# An antibody Fv against the sulfur carrier protein ThiS

The target was ThiS from Parashewanella, a small sulfur carrier protein of thiamine biosynthesis. Its site spanned helical segments and the loops beside them, and the binder was a 226-residue antibody Fv.

Target sequence: MIQINYNGDQISIDKNSTILSAIEQAILLRDESISLKGIAVVYNNKVLPRRLWTETVCQQSDELQVFQAVAGG

Starting Fv: VH: EVQLQESGPSLVKPSQTLSLTCSVTGDSITSARWNWIRKFPGNKLEYMGYILGKDMKYYNPSLESRISITRDTSKNQYYLQLNSVTTEDTATYFCARGRPNLGFDYWGQGTTLTVSS VL: QAVVTQESALTTSPGETVTLTCRSSTGVSISEFGANWVQEKPDHLFTGLIGGTSNRVPGVPARFSGSLIGDKAALTITGAQTEDEAIYFCALQSVDYVVFGGGTKLTVL

In silico complex, binder last:
């Protein structure tokens, strides 16, 4: 397990989690209503394009912001 | 200890709607990705879709016009509905749990559906 | 749409190391997928082995491992046992889809 900051909250996720896996774990832990189609991801203060969500691995203390994008997301 | 069990009809006529239930014990349906997968005669698997957590869903584009996946948290069940079936929908249908990074870890035993006039 | 290709059949012997592979037909790097491996034994008995390319499902024997080798995802069985005779499916997962391969029938003689 590693600890990351997800939308301002510290959560525990499996080590070696990709960004996509981290988002799914967060959705499950928080029982959220989120669609992957309409979200944007900011990883350590940089926008992360969707093609990199499946190959970028989270590290301990990483910061991940996930939010609904308005048009063009 | 996590167990999944499919239930539903074994025979459906063309043009009807298939409705299947997956009953889950040993885990909450709000805590994982819950999948439907089918195996055709000839041993080909097709991923059909999932419901994740509260209401995040994915449907295989080839099925998107006909498929619906829903859940009932009070019964700890999730459901597959497939409209307008044809004989090409004859398959064994499986429910399966997905966890992030663990793929499809627990499967039901499958339920065989035949679509025939 | 992606086609996922696996060996149709492989034969090994008890104690041997065998590697099963999984390739996407797309020009997309295999690293952009999460590769999942499942085992099917007679009468539709499916069990998960590997998720996220290399993560062993709890309770799966340590002889099963997942990795990337070149442009393929790989399932390696180090020291195959007779009970490992089964059909092995991979599923490649991206952000936008999940596709199963055709399965590899492993015979252990």
């Amino acid at each position: 397990m590693i600890q990351i900051n997800y939308n301002g909250d510290q959560i525990s996720i499996d080590k070696n989690s990709t960004i996509l896996s981290a988002i799914e774990q967060a959705i499950l832990l928080r029982d959220e209503s989120i669609s992957l189609k309409g979200i944007a991801v900011v990883y350590n203060n940089k926008v992360l394009p969707r093609r990199l969500w499946t190959e970028t691995v989270c590290q301990q203390s990483d910061e991940l912001q996930v939010f609904q994008a308005v048009a063009g997301g | 200890e996590v167990q999944l069990q499919e239930s539903g009809p074994s025979l459906v006529k063309p043009s009807q709607t298939l409705s299947l239930t997956c009953s889950v014990t040993g885990d909450s349906i709000t805590s994982a990705r819950w999948n439907w997968i089918r195996k055709f005669p000839g041993n080909k698997l097709e991923y059909m879709g999932y419901i994740l957590g509260k209401d995040m869903k994915y449907y295989n584009p080839s099925l998107e016009s006909r498929i619906s996946i829903t859940r009932d948290t009070s019964k700890n069940q999730y459901y597959l509905q497939l409209n307008s079936v044809t004989t090409e929908d004859t398959a064994t249908y499986f429910c399966a749990r997905g966890r992030p990074n663990l793929g499809f870890d627990y499967w039901g035993q499958g339920t065989t559906l035949t679509v025939s006039s | 749409q992606a086609v996922v290709t696996q060996e149709s059949a492989l034969t090994t012997s008890p104690g041997e190391t065998v590697t099963l592979t999984c390739r996407s037909s797309t020009g997309v790097s295999i690293s952009e997928f999460g590769a999942n491996w499942v085992q099917e034994k007679p009468d539709h008995l499916f069990t998960g082995l590997i998720g996220g390319t290399s993560n062993r499902v709890p309770g799966v024997p340590a002889r099963f491992s997942g990795s990337l080798i070149g442009d393929k995802a790989a399932l390696t069985i180090t020291g195959a046992q007779t009970e490992d005779e089964a059909i092995y499916f991979c599923a490649l997962q991206s952000v936008d889809y999940v596709v199963f391969g055709g399965g590899t029938k492993l015979t252990v003689l």

The structures and effects described here are unverified predictions from a structural model, not measurements. Numbering is sequential along each chain rather than by an antibody scheme.

At the start, the heavy chain covered the target helix bearing Glu24, Ile27 and Leu28 and the loop after it, while the light chain met target Arg50, Trp53, Thr54 and Glu55. Each mutant was built on the current lead, the best design so far, and compared with it.

## The heavy-chain loops around target Leu28

With heavy-chain Thr30→Glu, Ser31→Asp and Asp55→Lys, the Fv was predicted to bind far more loosely. Heavy-chain Asp55 had hydrogen-bonded to target Ser33, while the other two positions only grazed target Leu28. The mutant could not be placed reliably, but losing that bond and putting acids beside a leucine were both plausible costs. The starting design remained the lead.

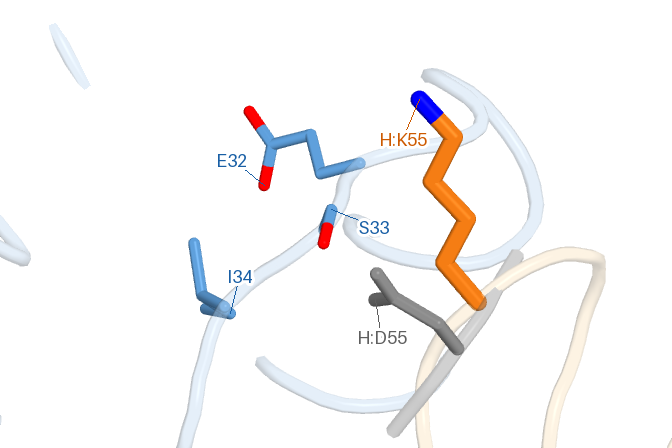
Heavy-chain Asp55→Lys near target Glu32, Ser33 and Ile34, with the old side chain gray, the new one orange and target residues blue. Only one of the repeated predictions is pictured each time, with dashes for its possible hydrogen bonds; the description keeps to bonds found in a majority of the models.

The heavy-chain Gly53→Arg, Pro100→Trp mutant was modelled as a much weaker binder than the current lead and was dropped. Heavy-chain Pro100 had rested against target Glu24, Gln25 and Leu28, and heavy-chain Gly53 lay near target Leu28 and Asp31. No dependable pose emerged, perhaps because neither spot had room for a large side chain.

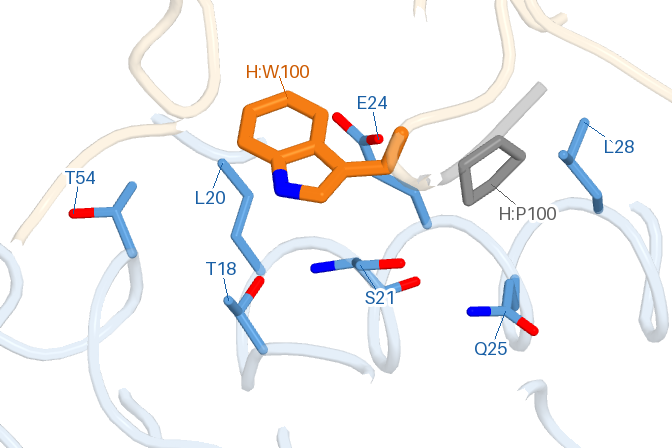
Heavy-chain Pro100→Trp, laid onto the earlier pose, near target Ser21, Glu24, Gln25 and Leu28.

Heavy-chain Thr30→Val and Ser31→Ala were combined with light-chain Ser31→Val, and the computed outcome was a steep decline in binding. The heavy-chain positions had been marginal, but light-chain Ser31 had hydrogen-bonded to target Glu55, which a valine side chain cannot do. With the pose uncertain, that explanation stayed tentative, and none was kept.

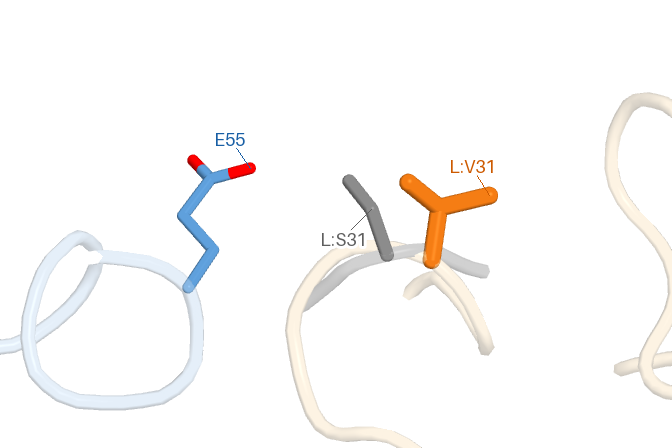
Light-chain Ser31→Val, laid onto the earlier pose, beside target Glu55.

For heavy-chain Ser31→Asp with Pro100→Asp, predicted binding was greatly weakened, leaving the lead unchanged. The complex was again unresolved. Heavy-chain position 100 had faced target Glu24 and Leu28, so an aspartate there would probably have met a like charge and a nonpolar surface.

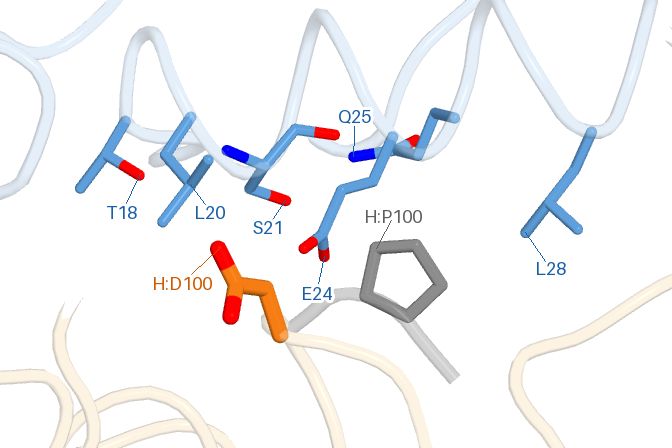
Heavy-chain Pro100→Asp, laid onto the earlier pose, near target Glu24, Gln25 and Leu28.

## The light-chain edge and CDR-H2

After light-chain Ser31→Lys and Val95→Met, the complex was expected to form less readily, and the pair was set aside. The original serine had bonded to target Glu55 and the valine had leaned on target Trp53. Lysine might have seemed a good partner for glutamate, but the model found no convincing arrangement for these longer side chains.

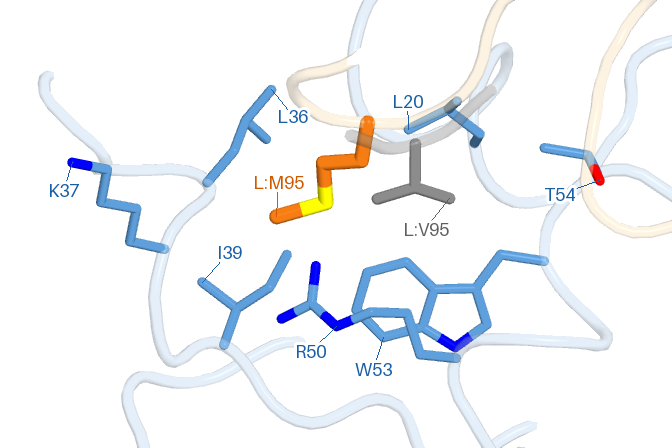
Light-chain Val95→Met near target Leu20, Arg50 and Trp53.

When heavy-chain Leu52→Met and light-chain Gly34→Leu were introduced, the predicted verdict for binding was improvement. The methionine kept the leucine's contacts with target Glu24, Ile27 and Leu28. Light-chain Leu34 reached target Thr54, where glycine had made no lasting contact, suggesting that it filled a gap.

Elsewhere, heavy-chain Lys54 gained a backbone-to-backbone hydrogen bond with target Glu32 and contact with target Ser33, and light-chain Glu32 settled against target Arg51. Both substitutions entered the current lead, their separate contributions unknown.

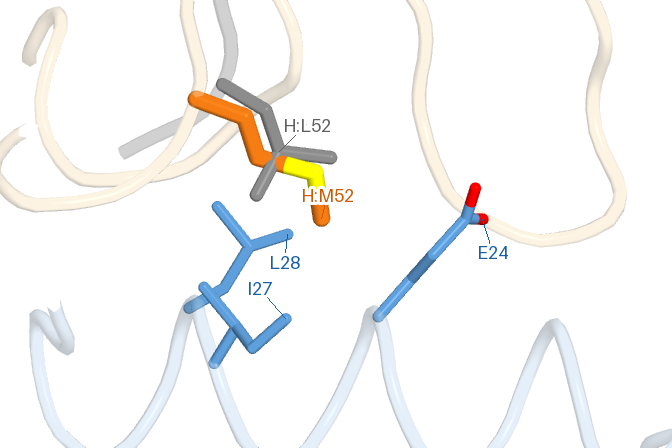
Heavy-chain Leu52→Met beside target Glu24, Ile27 and Leu28.

With heavy-chain Lys54→Tyr and light-chain Glu32→Tyr and Leu34→Trp, the Fv was computed to bind much more loosely, so the lead stood. Heavy-chain Lys54 had held the target loop from Asp31 to Ser33, and both light-chain residues had met target Thr54. No trustworthy pose remained, and the aromatic rings may have crowded both ends of the interface.

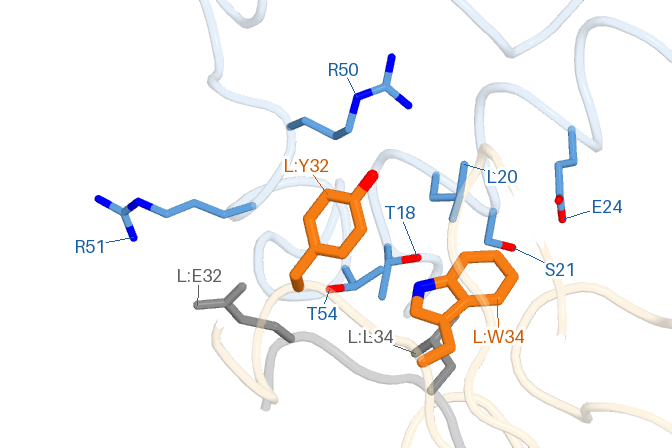
Light-chain Leu34→Trp and Glu32→Tyr near target Leu20, Arg51 and Thr54.

The mutant carrying heavy-chain Asp55→Arg and Asn101→Ile with light-chain Glu32→Asn was a far weaker predicted binder and went no further. Heavy-chain Ile101 touched target Asp14 and Ser17 but could not reproduce the asparagine's hydrogen bonds to target Ser17 and Ser21, a likely cost on so polar a patch.

Heavy-chain Arg55 lay against target Ser33, while heavy-chain Lys54 lost its backbone bond to target Glu32. Light-chain Asn32 removed a like charge near target Glu55 and kept the backbone bond to target Thr54, but left target Arg51.

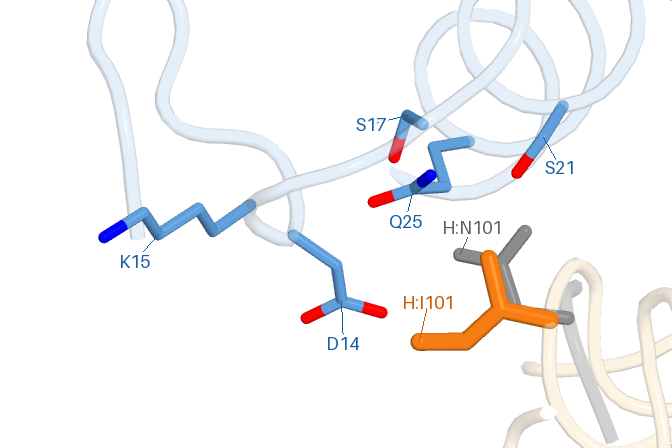
Heavy-chain Asn101→Ile near target Asp14, Ser17 and Ser21.

## Target Glu24, Glu55 and the adjoining loops

Heavy-chain Arg33→Leu was made together with light-chain Glu32→Arg and Gln93→Arg, and the modelled outcome was an improvement in binding. The salt bridge to target Glu24 changed chains: heavy-chain Leu33 gave it up, and light-chain Arg93 took it over while also contacting target Leu20.

Light-chain Arg32 replaced an acid that had sat close to target Glu55. It kept the backbone hydrogen bond to target Thr54 and added one to Glu55, lying against that residue. Better charge matching was a reasonable explanation, although no substitution was tested alone. All three were carried forward.

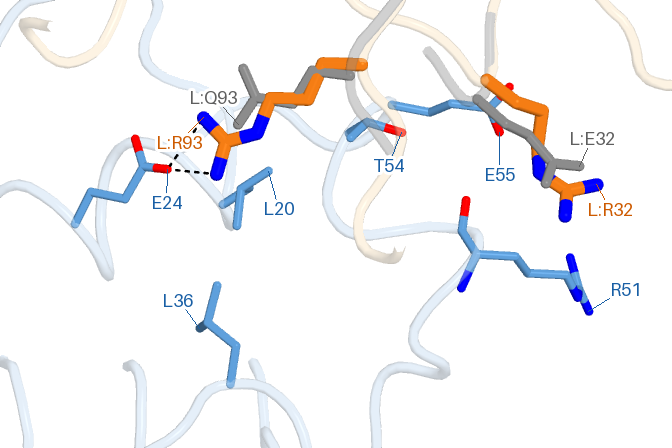
Light-chain Glu32→Arg and Gln93→Arg near target Leu20, Glu24, Thr54 and Glu55.

For heavy-chain Met56→Val and Gly98→Leu with light-chain Phe33→Pro, predicted binding was improved, and this mutant became the current lead. Heavy-chain Val56 kept target Ile34 and picked up Ser33, giving up the methionine's reach to Ile27 and Leu36. The other two positions made no persistent target contact before or after.

Heavy-chain Pro100 gained target Ser21, and heavy-chain Asn101 gained a hydrogen bond to target Asp14. Light-chain Ser31 lost its bond to target Glu55 and replaced light-chain Arg32 against target Arg51, while light-chain Arg93 left target Leu20. These mixed changes did not clearly explain the gain, which may have come from altered loop shapes.

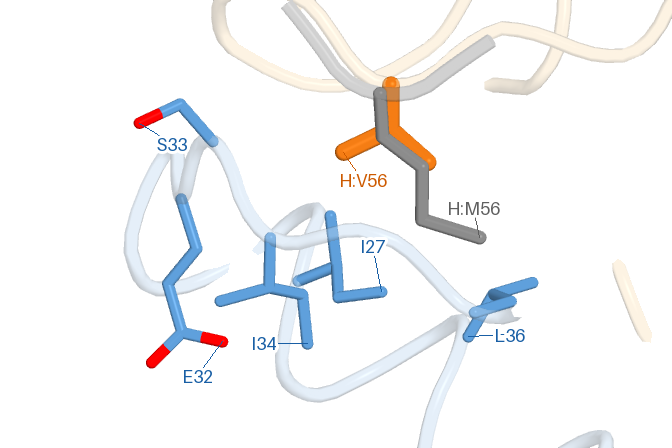
Heavy-chain Met56→Val near target Ile27, Ser33, Ile34 and Leu36.

After heavy-chain Ala32→Gly, Pro100→Ile and Asn101→Ala, the complex was predicted to form far less readily, and the lead was retained. Heavy-chain Gly32 skimmed target Leu28 as the alanine had. Heavy-chain Ile100 lost Leu28, however, and heavy-chain Ala101 gave up the hydrogen bonds to target Asp14, Ser17 and Ser21. The damage therefore probably lay in CDR-H3.

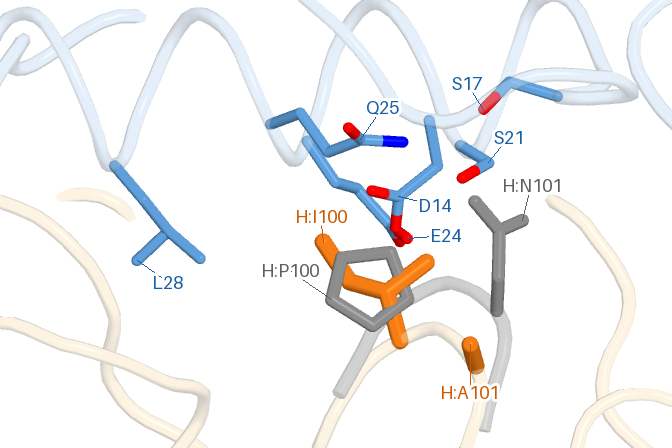
Heavy-chain Pro100→Ile and Asn101→Ala near target Asp14, Ser17, Ser21 and Leu28.

When heavy-chain Asp55→Leu and light-chain Arg32→Lys were introduced, the computed verdict for binding was impairment, and neither was adopted. Light-chain Lys32 preserved the arginine's contacts with target Thr54 and Glu55. Heavy-chain Leu55 pressed on target Ser33, which the aspartate by then only brushed, while heavy-chain Lys54 lost that contact. This small exchange did not fully account for the decline.

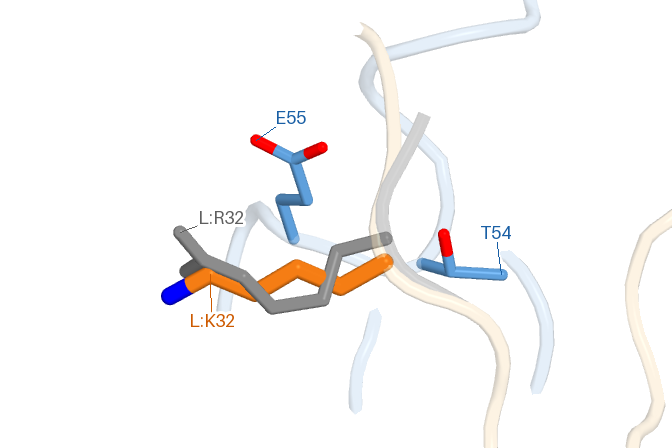
Light-chain Arg32→Lys beside target Thr54 and Glu55.

## The central helix and its flanks

With heavy-chain Ser31→Glu, Leu33→Pro and Pro100→Ser, the Fv was expected to bind far more loosely and did not replace the lead. The first two positions remained peripheral. Heavy-chain Ser100 kept only target Ser21, losing Glu24, Gln25 and Leu28. Heavy-chain Met52 also lost target Leu28, and heavy-chain Asn101 its bond to target Asp14, suggesting a loosened grip on the whole helix.

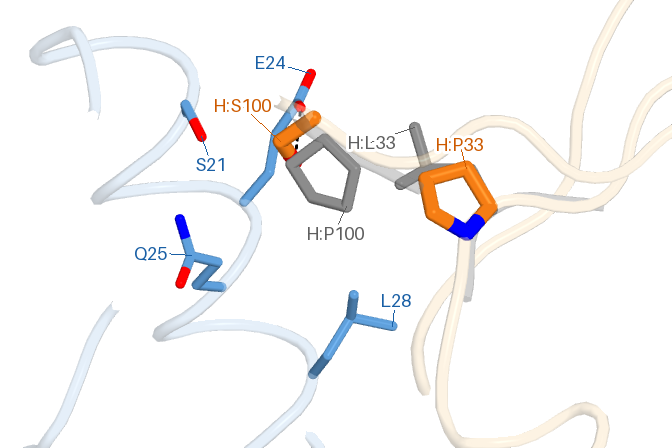
Heavy-chain Pro100→Ser and Leu33→Pro near target Ser21, Glu24, Gln25 and Leu28.

The mutant with heavy-chain Leu33→Arg and Met52→Ile plus light-chain Val95→Ala was a weaker binder in the model and was not kept. Heavy-chain Arg33 restored its salt bridge to target Glu24, perhaps redundantly, since light-chain Arg93 already supplied one. Heavy-chain Ile52 met the same residues as methionine. Light-chain Ala95 kept target Trp53 but lost Leu20, which the valine also reached in the lead, so thinner nonpolar contact may have contributed.

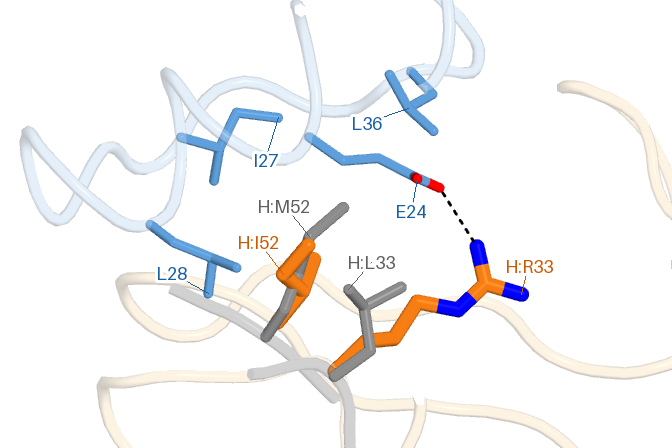
Heavy-chain Met52→Ile and Leu33→Arg near target Glu24, Ile27 and Leu28.

Heavy-chain Pro100→Thr was combined with light-chain Ser31→Val and Leu34→Phe, and the predicted outcome was a large decline in binding, so the lead held. Light-chain Phe34 added target Thr18 to its contact with Thr54, while light-chain Val31 drew back from target Arg51. Heavy-chain Thr100 lost target Gln25 and Leu28. As in the Ser100 mutant, heavy-chain Met52 left target Leu28 and heavy-chain Asn101 left target Asp14, hinting that the rigid proline had positioned the surrounding interface.

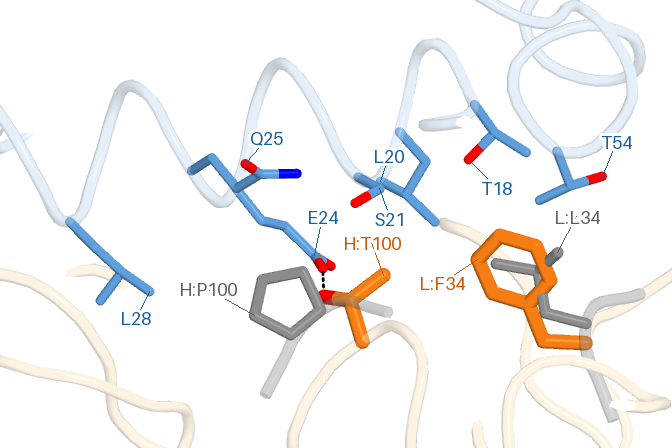
Heavy-chain Pro100→Thr and light-chain Leu34→Phe near target Thr18, Gln25, Leu28 and Thr54.

For heavy-chain Ser31→Trp, Tyr50→Met and Gly53→Tyr, modelled binding was severely weakened, and all three were discarded. Heavy-chain Trp31 still only grazed target Leu28, and heavy-chain Met50 lost a faint contact with target Leu36. Heavy-chain Tyr53 pressed against target Asp31.

Heavy-chain Lys54 gained a salt bridge to target Asp31 but lost its backbone hydrogen bonds to that residue and target Glu32. The lead's salt bridge from heavy-chain Arg71 to target Asp31 also broke. The added bulk at heavy-chain position 53 may have pushed the loops apart.

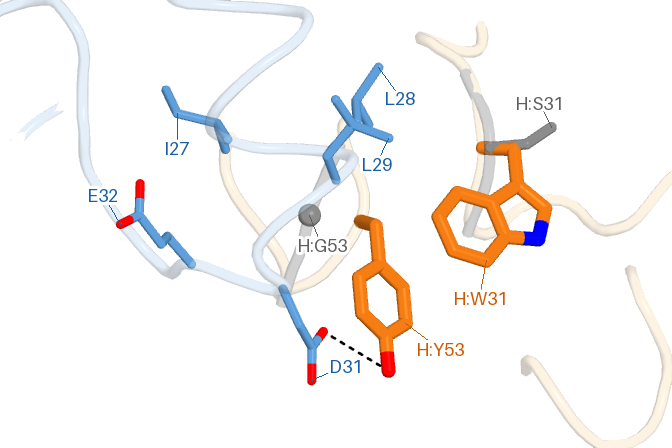
Heavy-chain Gly53→Tyr and Ser31→Trp near target Leu28, Asp31 and Glu32.

## The whole interface

The best design carried heavy-chain Arg33→Leu, Leu52→Met, Met56→Val and Gly98→Leu, with light-chain Glu32→Arg, Phe33→Pro, Gly34→Leu and Gln93→Arg. It was predicted to bind far better than the start, with a confidently modelled interface.

Final Fv: VH: EVQLQESGPSLVKPSQTLSLTCSVTGDSITSALWNWIRKFPGNKLEYMGYIMGKDVKYYNPSLESRISITRDTSKNQYYLQLNSVTTEDTATYFCARLRPNLGFDYWGQGTTLTVSS VL: QAVVTQESALTTSPGETVTLTCRSSTGVSISRPLANWVQEKPDHLFTGLIGGTSNRVPGVPARFSGSLIGDKAALTITGAQTEDEAIYFCALRSVDYVVFGGGTKLTVL

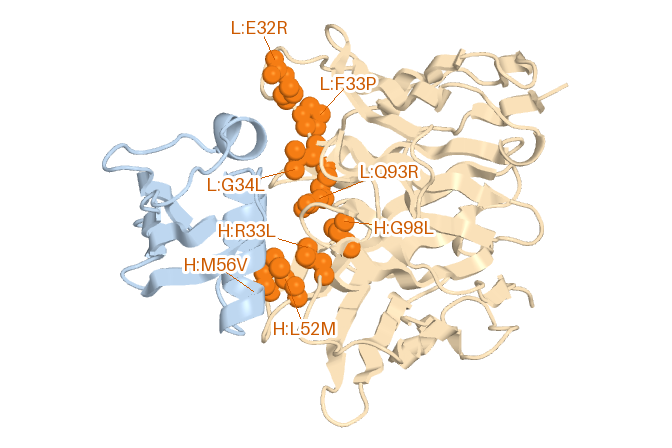
The final complex, with the target pale blue, the binder pale orange and side chains that differ from the start as orange spheres.

Because substitutions always came in groups, preferences at single positions were inferences. The predictions favored moderately sized nonpolar side chains: heavy-chain Met52 and Pro100 around target Leu28, heavy-chain Val56 at target Ile34, light-chain Leu34 at target Thr54, and light-chain Val95 at target Leu20 and Trp53.

Around these, they favored matched polar partners. Heavy-chain Asn101 bonded to target Asp14, Ser17 and Ser21, and heavy-chain Lys54 made backbone bonds with target Asp31 and Glu32. Arginines at heavy-chain 71 and light-chain 93 and 32 faced target Asp31, Glu24 and Glu55 respectively, while light-chain Asp96 paired with target Arg50.

The predictions disfavored every mutant that replaced heavy-chain Pro100, Asp55 or either chain's Ser31, made heavy-chain 101 nonpolar, enlarged heavy-chain Gly53, or put an aromatic ring at light-chain 34. Overall, they favored compact side chains against the target helix, positive charge opposite its acids, and intact hydrogen bonds to the flanking loops.